A single tyrosine is the only aromatic residue in a helical patch of RsbW, a serine/threonine-protein kinase from Clostridia, where it lies among aliphatic side chains, several glutamates, a lysine and an arginine. The binder is a nanobody, and every edit below is made to it. All structures, and every gain, loss or tie, are computational estimates rather than measurements.

Target sequence: MNSNTVDLHIPGGESMRLVARLATVGYIASAGLTLDEAEDMKIAVAEALGAVGGERLHVQFSTADGAVEIAVVGDGKGRPREEVESEIARYVLRSLADEVEIEENGAGQIGSIRMKKRLSGGA

Starting nanobody: QVQLQQSGGGLVQAGGSLRLSCAASGRTSGIYAMGWFRQAPGKEREFVGGISSSSGKTTYADSVRGRFTISRDDAKATVYLQMNSLKPEDTAVYYCATKIYDDSRGYGISYDIWGQGTQVTVSS

Folding the sequences together gives this model.
């Protein structure tokens, strides 16, 4: 019961990316974010799932040190995305999350995105 | 459905200023970000800058930082690009684009809508 980490390993097809979106909603509902923080992270994950390519995806949800972290990691085998769409994704993610790490693969595609949102907390 | 209507643009001398507008209509409540892009002849489209609807945070490409400013008018669902100290290298077709989050099915899907483009020409 004390583990706040969930790992999801899915095929990268659109129907399985839907599973990751549902898991995001469920995880965030219990994470202690405000309504605005939760909405930002839901949107950020939807954007990340659209931006990271791969035949297989690893999505990790964790909560530690007063923050929620969600990572989307591809296997580098998906079709390339248009550069303009990737640029929008980078800008948007940085506007929605408190910390964003975006890693490119050797072909310049987005290979992984890690997003952190700090809990604003009551005190 | 969201539609974007761009306006502004035209011919201006180097050192001059222009303001571009991008007005959104339709189901605008799902818009979470708007951005500006440009494409010069023979070049790939490049990011100019953007604004988040939720936070109001702006981001700019290095080539325009300090010269261009993005602002918004929420009552009109309109985003502006104020371009100052224009250079001939700023000559391009400018596009606005918006990111939309649709959660009508209980989880979110994001997608893009693009404006029609407007020409900006900066003469030396």
């Amino acid at each position: 019961m004390n583990s706040n980490t969930v790992d999801l390993h899915i095929p990268g097809g659109e129907s399985m990316r839907l599973v990751a979106r549902l898991a995001t909603v469920g995880y965030i509902a219990s994470a202690g974010l405000t309504l605005d923080e939760a909405e930002d992270m839901k949107i950020a994950v939807a954007e990340a799932l659209g931006a990271v390519g791969g035949e297989r995806l690893h999505v990790q949800f964790s909560t530690a040190d007063g923050a929620v972290e969600i990572a989307v990691v591809g296997d580098g085998k998906g079709r390339p995305r248009e550069e303009v769409e990737s640029e929008i994704a980078r800008y948007v993610l940085r506007s929605l999350a408190d910390e964003v790490e975006i890693e490119e693969n050797g072909a310049g595609q987005i290979g992984s995105i890690r997003m952190k949102k700090r809990l604003s907390g009551g005190a | 459905q969201v539609q974007l209507q761009q306006s502004g643009g035209g011919l201006v001398q180097a050192g001059g200023s222009l303001r571009l507008s991008c007005a959104a209509s339709g189901r605008t409540s799902g818009i979470y970000a708007m951005g500006w892009f440009r494409q010069a002849p023979g070049k790939e489209r490049e990011f100019v800058g953007g604004i988040s609807s939720s936070s109001g945070k702006t981001t700019y490409a290095d080539s325009v930082r300090g010269r261009f400013t993005i602002s918004r008018d929420d009552a009109k669902a309109t985003v502006y690009l104020q371009m100052n100290s224009l250079k001939p290298e700023d000559t391009a077709v400018y596009y606005c684009a918006t990111k939309i989050y649709d959660d009508s099915r209980g989880y979110g899907i994001s997608y893009d809508i693009w404006g029609q483009g407007t020409q900006v020409t900066v003469s030396s």

Numbering runs sequentially along each chain, not by an antibody scheme. Each variant is compared with the parent, the best design up to that point, and its edits carry forward only if it takes the parent's place. The starting nanobody is the first parent and has no reliably predicted pose.

G50R and I51L, neighbors in CDR2, together underperform in silico. Neither parent nor variant is placed with confidence, so contacts cannot say what the added bulk and charge at position 50 do.

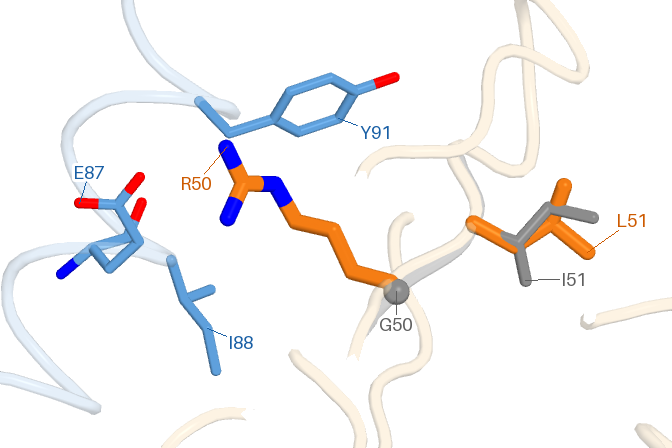
G50R and I51L near target E87, I88 and Y91, with the old binder laid onto the new pose, old side chains in gray, new ones in orange and target residues in blue. Throughout, dashed lines are the polar contacts of just the one model drawn; the text goes by what most predictions agree on, which may be fewer bonds.

Y107S trades an aromatic ring in CDR3 for a small polar group and is inferior by the score. Losing nonpolar surface may be the cost, but the pose remains too uncertain to tell.

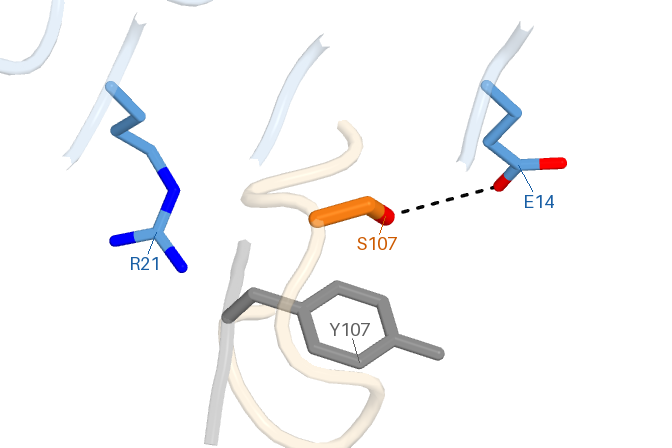
Y107S near target E14 and R21, with the old binder laid onto the new pose.

With S52R in CDR2 and Y101T and Y107H in CDR3, predicted binding is reduced. Two tyrosines go and an arginine arrives, again without a dependable pose to separate their effects.

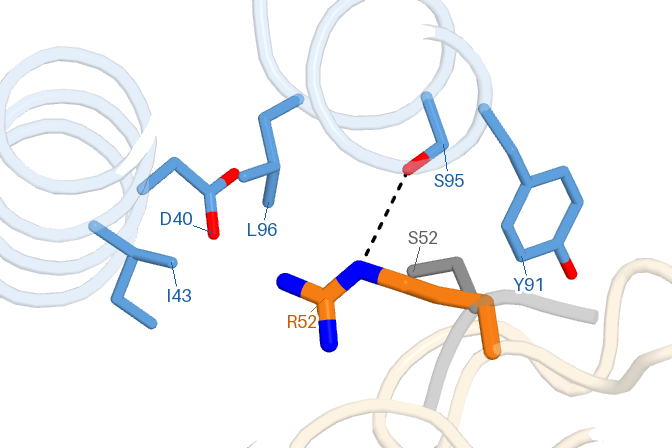
S52R with target D40, I43, Y91, S95 and L96.

I51L alone outperforms the parent in silico and is carried forward. The nanobody now settles on the target, with L51 just grazing Y91, the site's tyrosine. So faint a contact hardly explains the gain; moving the side-chain branch may instead help seat CDR2. The result also points to G50R as the liability in the earlier pair.

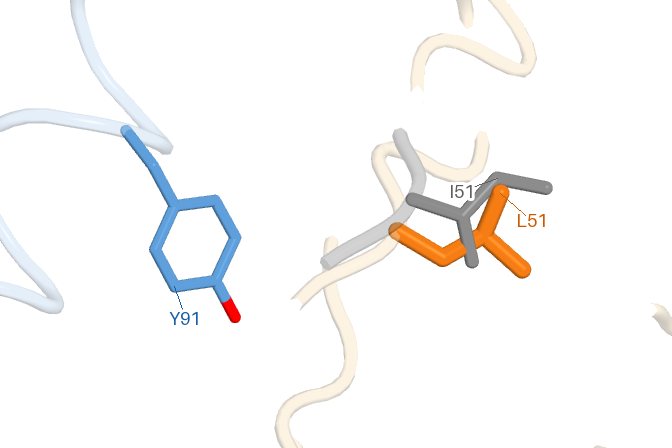
I51L beside target Y91.

Combining the reversion L51I with K99Y and G106E in CDR3 makes the modelled interface deteriorate, and the pose becomes uncertain. In the parent, K99 forms a salt bridge with target E47 and lies against I88, while G106 brushes target L22 and V25. Tyrosine cannot supply that charge pair, and glutamate suits nonpolar neighbors poorly, though undoing I51L could itself account for the loss.

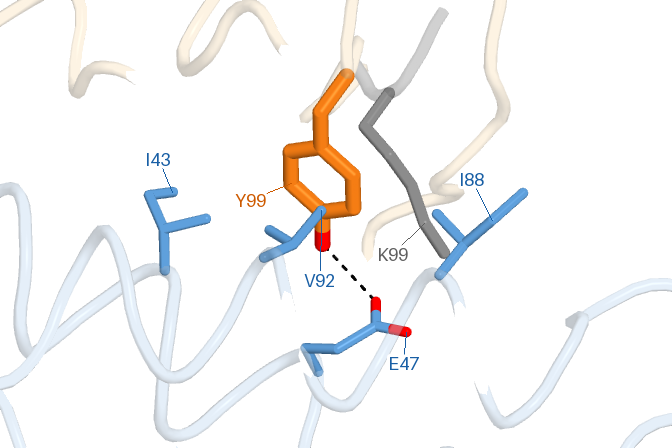
K99Y with target I43, E47, I88 and V92.

M34A in CDR1, with R105Y and D112L in CDR3, is far superior by the score, and this variant becomes the parent. Position 34 keeps its backbone hydrogen bond to target Y91, and position 105 has no lasting contact before or after. L112 rests on target V84, where the aspartate had no stable partner. The binder also gains a salt bridge from K99 to E85 and framework packing, F37 on E87 and W114 on V84. Replacing an acid with a hydrophobe beside this glutamate-rich helix plausibly helps, but no variant isolates that edit.

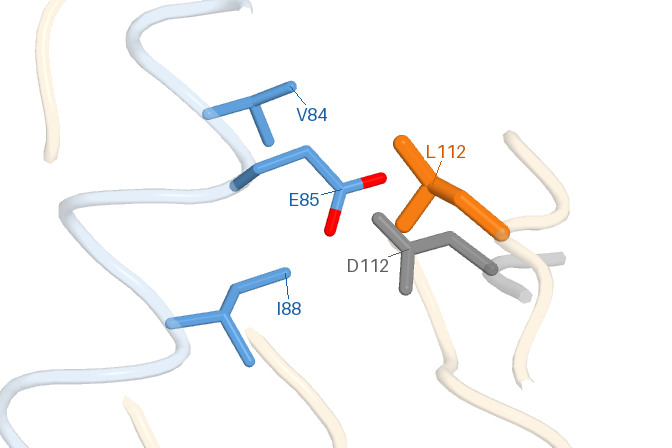
D112L with target V84, E85 and I88.

Predicted binding is greatly reduced by A34E in CDR1 with G50T in CDR2. The backbone bond from position 34 to target Y91 disappears, while T50 only skims that ring, as glycine did. Binder A33 picks up V92 and L112 slides from V84 to I88, but framework F37 and F47 both leave target E87. Position 34 usually faces the nanobody's core, so a charge there may distort the loop.

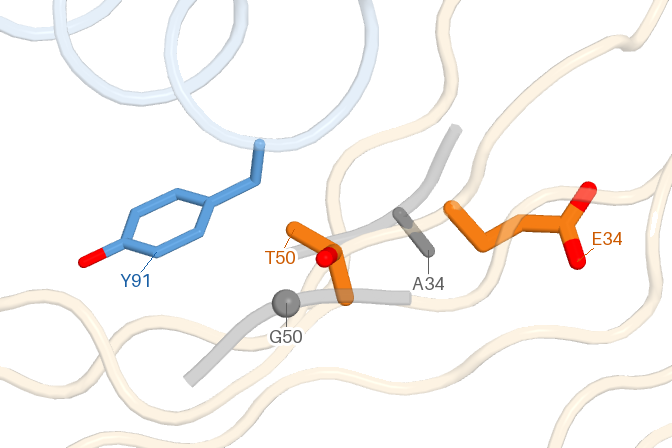
G50T and A34E beside target Y91.

The pair Y32N in CDR1 and Y101V in CDR3 underperforms badly in silico, leaving no trustworthy pose. The parent's Y32 covers target I43 and V92 and hydrogen-bonds to E47, and its Y101 lies across target K42, I43 and A46. The shorter replacements probably cannot span these surfaces, though their shares of the loss are unknown.

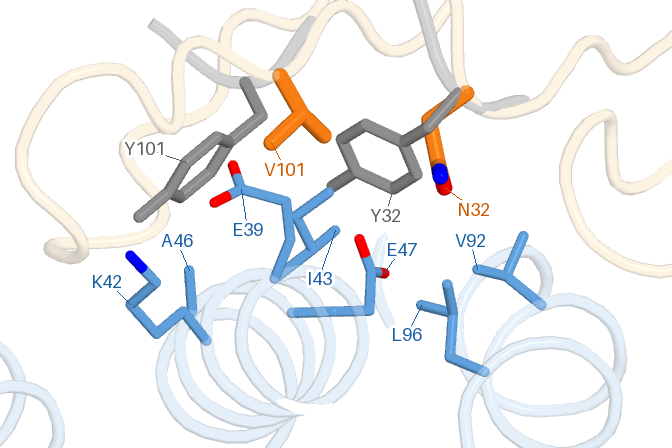
Y32N and Y101V near target K42, I43, A46, E47 and V92, with the variant laid onto the earlier design's pose.

Under Y32K and A34T, both in CDR1, the modelled interface deteriorates sharply, and the binder can no longer be placed. Lysine could in principle pair with target E47, but it lacks the flat face that Y32 offers I43 and V92. The branched threonine may also disturb the backbone that bonds to Y91.

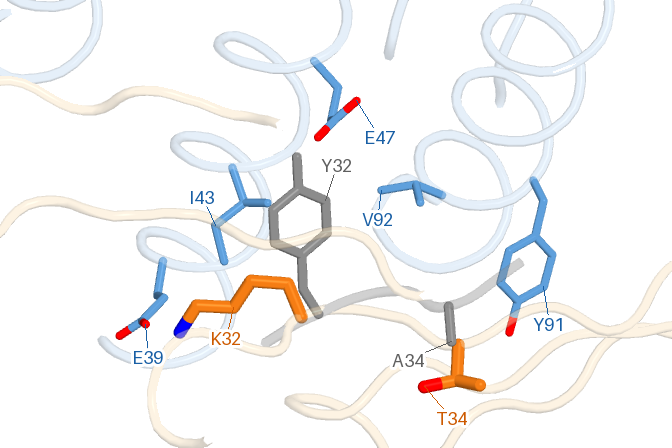
Y32K and A34T with target I43, E47, Y91 and V92.

Y101F leaves predicted binding essentially unchanged, so the parent stays. Phenylalanine covers the same target residues, K42, I43 and A46, which suggests that the ring does the work and the hydroxyl is dispensable. A salt bridge appears between binder D103 and K42 without any net benefit.

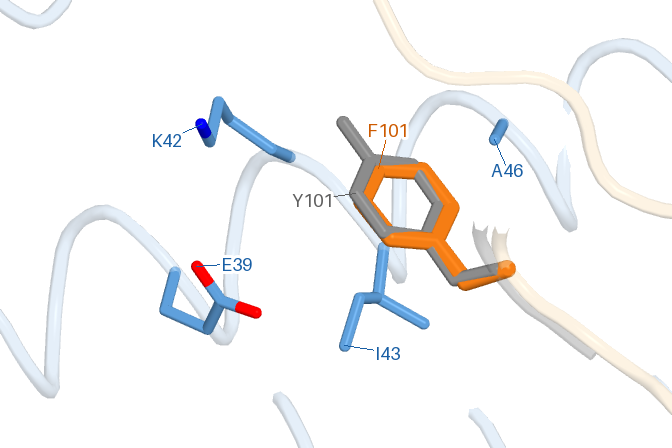
Y101F with target E39, K42, I43 and A46.

The modelled interface improves with G35N in CDR1 and I109Q in CDR3, and both are kept. Where glycine scarcely reached target Y91, N35 packs against Y91 and I88 and hydrogen-bonds to the tyrosine. Q109 turns a marginal contact with target R21 into a hydrogen bond. A34 gives up its backbone bond to Y91, and L112 moves from V84 to I88. Each new amide finds a polar partner, so either or both may be responsible.

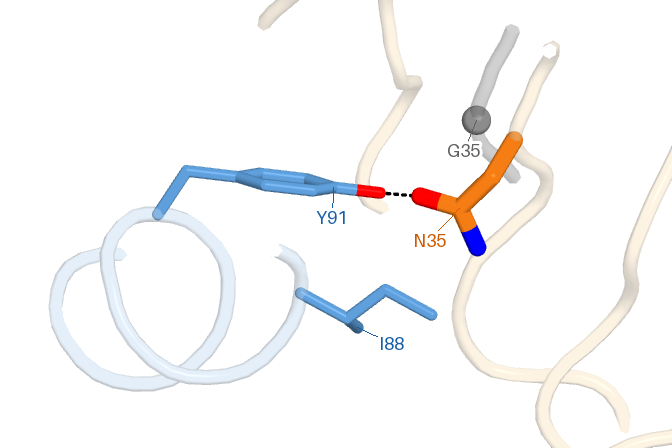
G35N with target I88 and Y91.

S52W in CDR2 together with G108D in CDR3 is far inferior by the score. The parent's S52 hydrogen-bonds to target S95, and the G108 backbone to target R21. In the variant the pose shifts: W52 lands on I43 and V92, binder Y32 loses both of these and E47, and D108 only glances off target E14, S15 and L18. The tryptophan appears to compete for a patch that is already well filled, and the aspartate forms no salt bridge with R21.

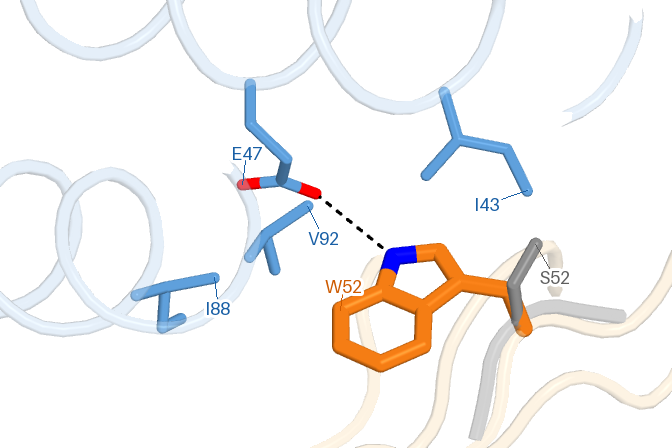
S52W with target I43, E47, I88 and V92, the old binder laid onto the new pose.

T59V in CDR2, with S110N and L112I in CDR3, is about level by the score and is not adopted. V59 still sits on target Y91 and N110 on A46, while I112 touches V84 and I88 more lightly than leucine touched I88. These positions seem to tolerate modest changes, unless small effects cancel.

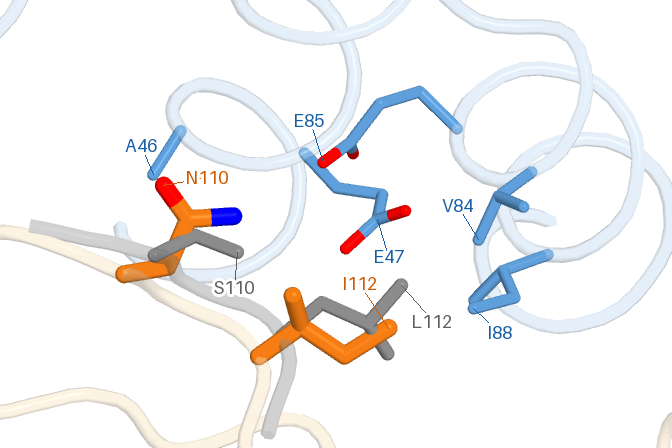
S110N and L112I with target A46, E47, V84, E85 and I88.

When the reversions N35G and L51I accompany K99Y, predicted binding is severely reduced and the pose is unresolved. The variant removes N35's hold on target Y91 and I88, along with the charge by which K99 bridges E47 and E85. Both trials of K99Y also revert position 51, so the case for lysine rests mainly on its contacts.

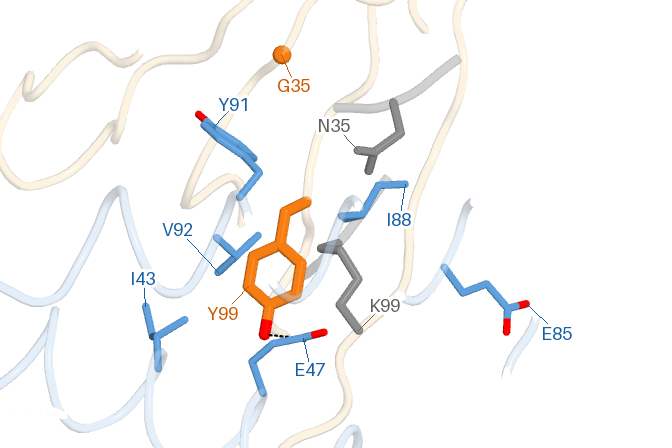
K99Y and N35G with target E47, E85, I88 and Y91.

A variant carrying T59Y, Y101F and Q109W underperforms in silico. Y59 stays on target Y91, and F101 keeps its usual contacts, again with the bridge from binder D103 to K42. W109 leans on target R21 in place of hydrogen-bonding to it. Since Y101F was neutral on an earlier parent, the lost bond or the extra bulk at 59 and 109 is the likelier cause.

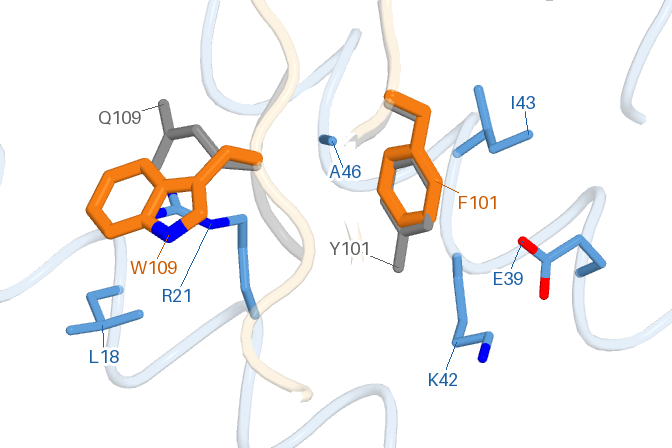
Y101F and Q109W with target L18, R21, K42, I43 and A46.

Y32E, S54P and Y101V, one in each CDR, make the modelled interface deteriorate drastically, and no convincing pose survives. Both rings on target I43 are gone, and the glutamate would bring a like charge toward target E47. S54 only brushed S95 and L96, but proline could reshape CDR2.

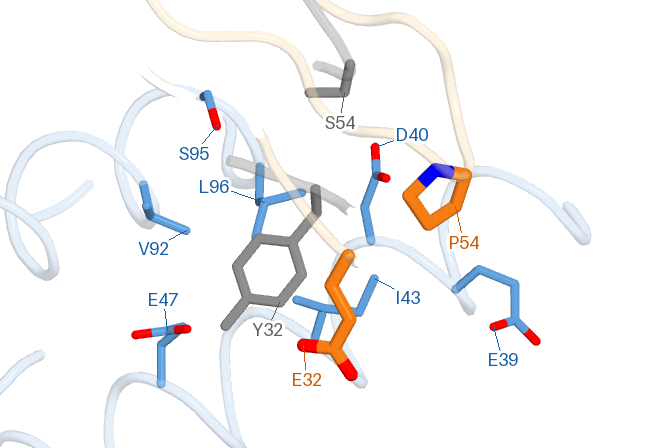
Y32E and S54P with target I43, E47, V92, S95 and L96.

For N35M with L112W, predicted binding is much reduced, and the docking becomes unreliable. Both parent residues pack on target I88, so enlarging them together may crowd it. Methionine also cannot reproduce the amide's hydrogen bond to Y91.

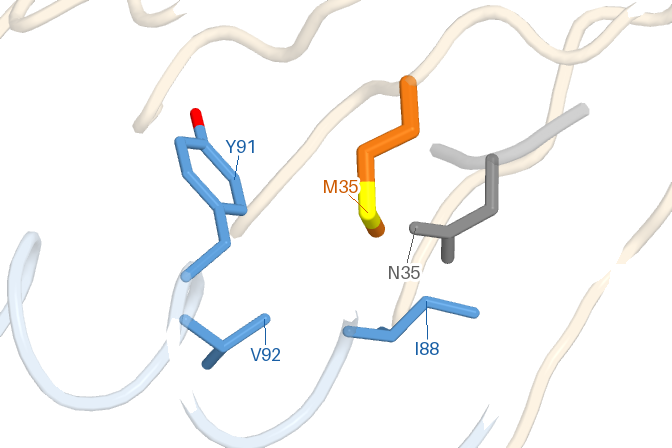
N35M with target I88, Y91 and V92.

G50L paired with Y101F is inferior by the score. L50 packs on target Y91 and V92, where glycine made little contact, and F101 holds its place. The binder also gains the D103 bridge to K42, a hydrogen bond from S110 to E47 and L112 packing on V84. However, N35 loses both its packing and its hydrogen bond with Y91. Given the earlier neutrality of Y101F, the leucine probably costs more by displacing N35 than it adds.

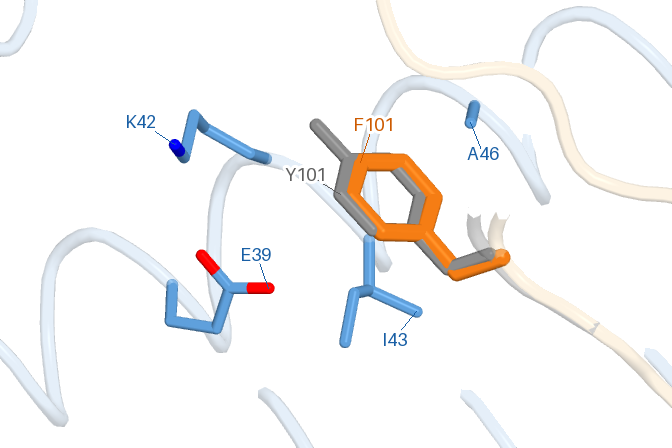
Y101F with target E39, K42, I43 and A46.

The best design overall carries M34A, G35N, I51L, R105Y, I109Q and D112L. It far outperforms the starting nanobody in silico, and its interface is predicted with confidence.

Final nanobody: QVQLQQSGGGLVQAGGSLRLSCAASGRTSGIYAANWFRQAPGKEREFVGGLSSSSGKTTYADSVRGRFTISRDDAKATVYLQMNSLKPEDTAVYYCATKIYDDSYGYGQSYLIWGQGTQVTVSS

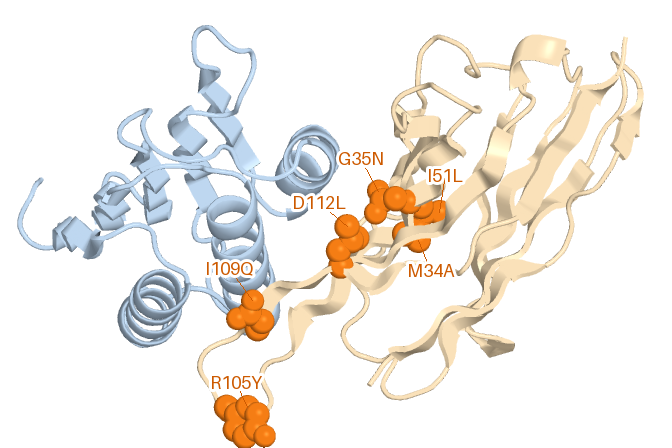
The final complex, with the target in pale blue, the binder in pale orange and side chains that differ from the start as orange spheres.

The predictions favor a binder that surrounds target Y91 without crowding it: an amide at 35, contact from F47 and T59, and leucine at 51. They favor glycine at 50, where every variant with a larger residue fares worse, and a small residue at 52 to bond with target S95. Target I43 is best covered by two rings, tyrosine at 32, which also reaches V92 and E47, and tyrosine or phenylalanine at 101. K99 supplies a positive charge between target E47 and E85. Target V84 and I88 suit a medium aliphatic residue at 112, backed by framework F37 and W114. At the other edge, Y107 covers target L18 and L22, while the G108 backbone and Q109 hydrogen-bond to R21.

Most of these preferences are inferred from combined edits. With that caveat, the predictions argue against removing the rings at 32, 101 or 107, giving up the lysine at 99, placing acids at 32, 34 or 108, and adding bulk at 35, 50, 52 or 112, where it risks displacing contacts the binder already makes.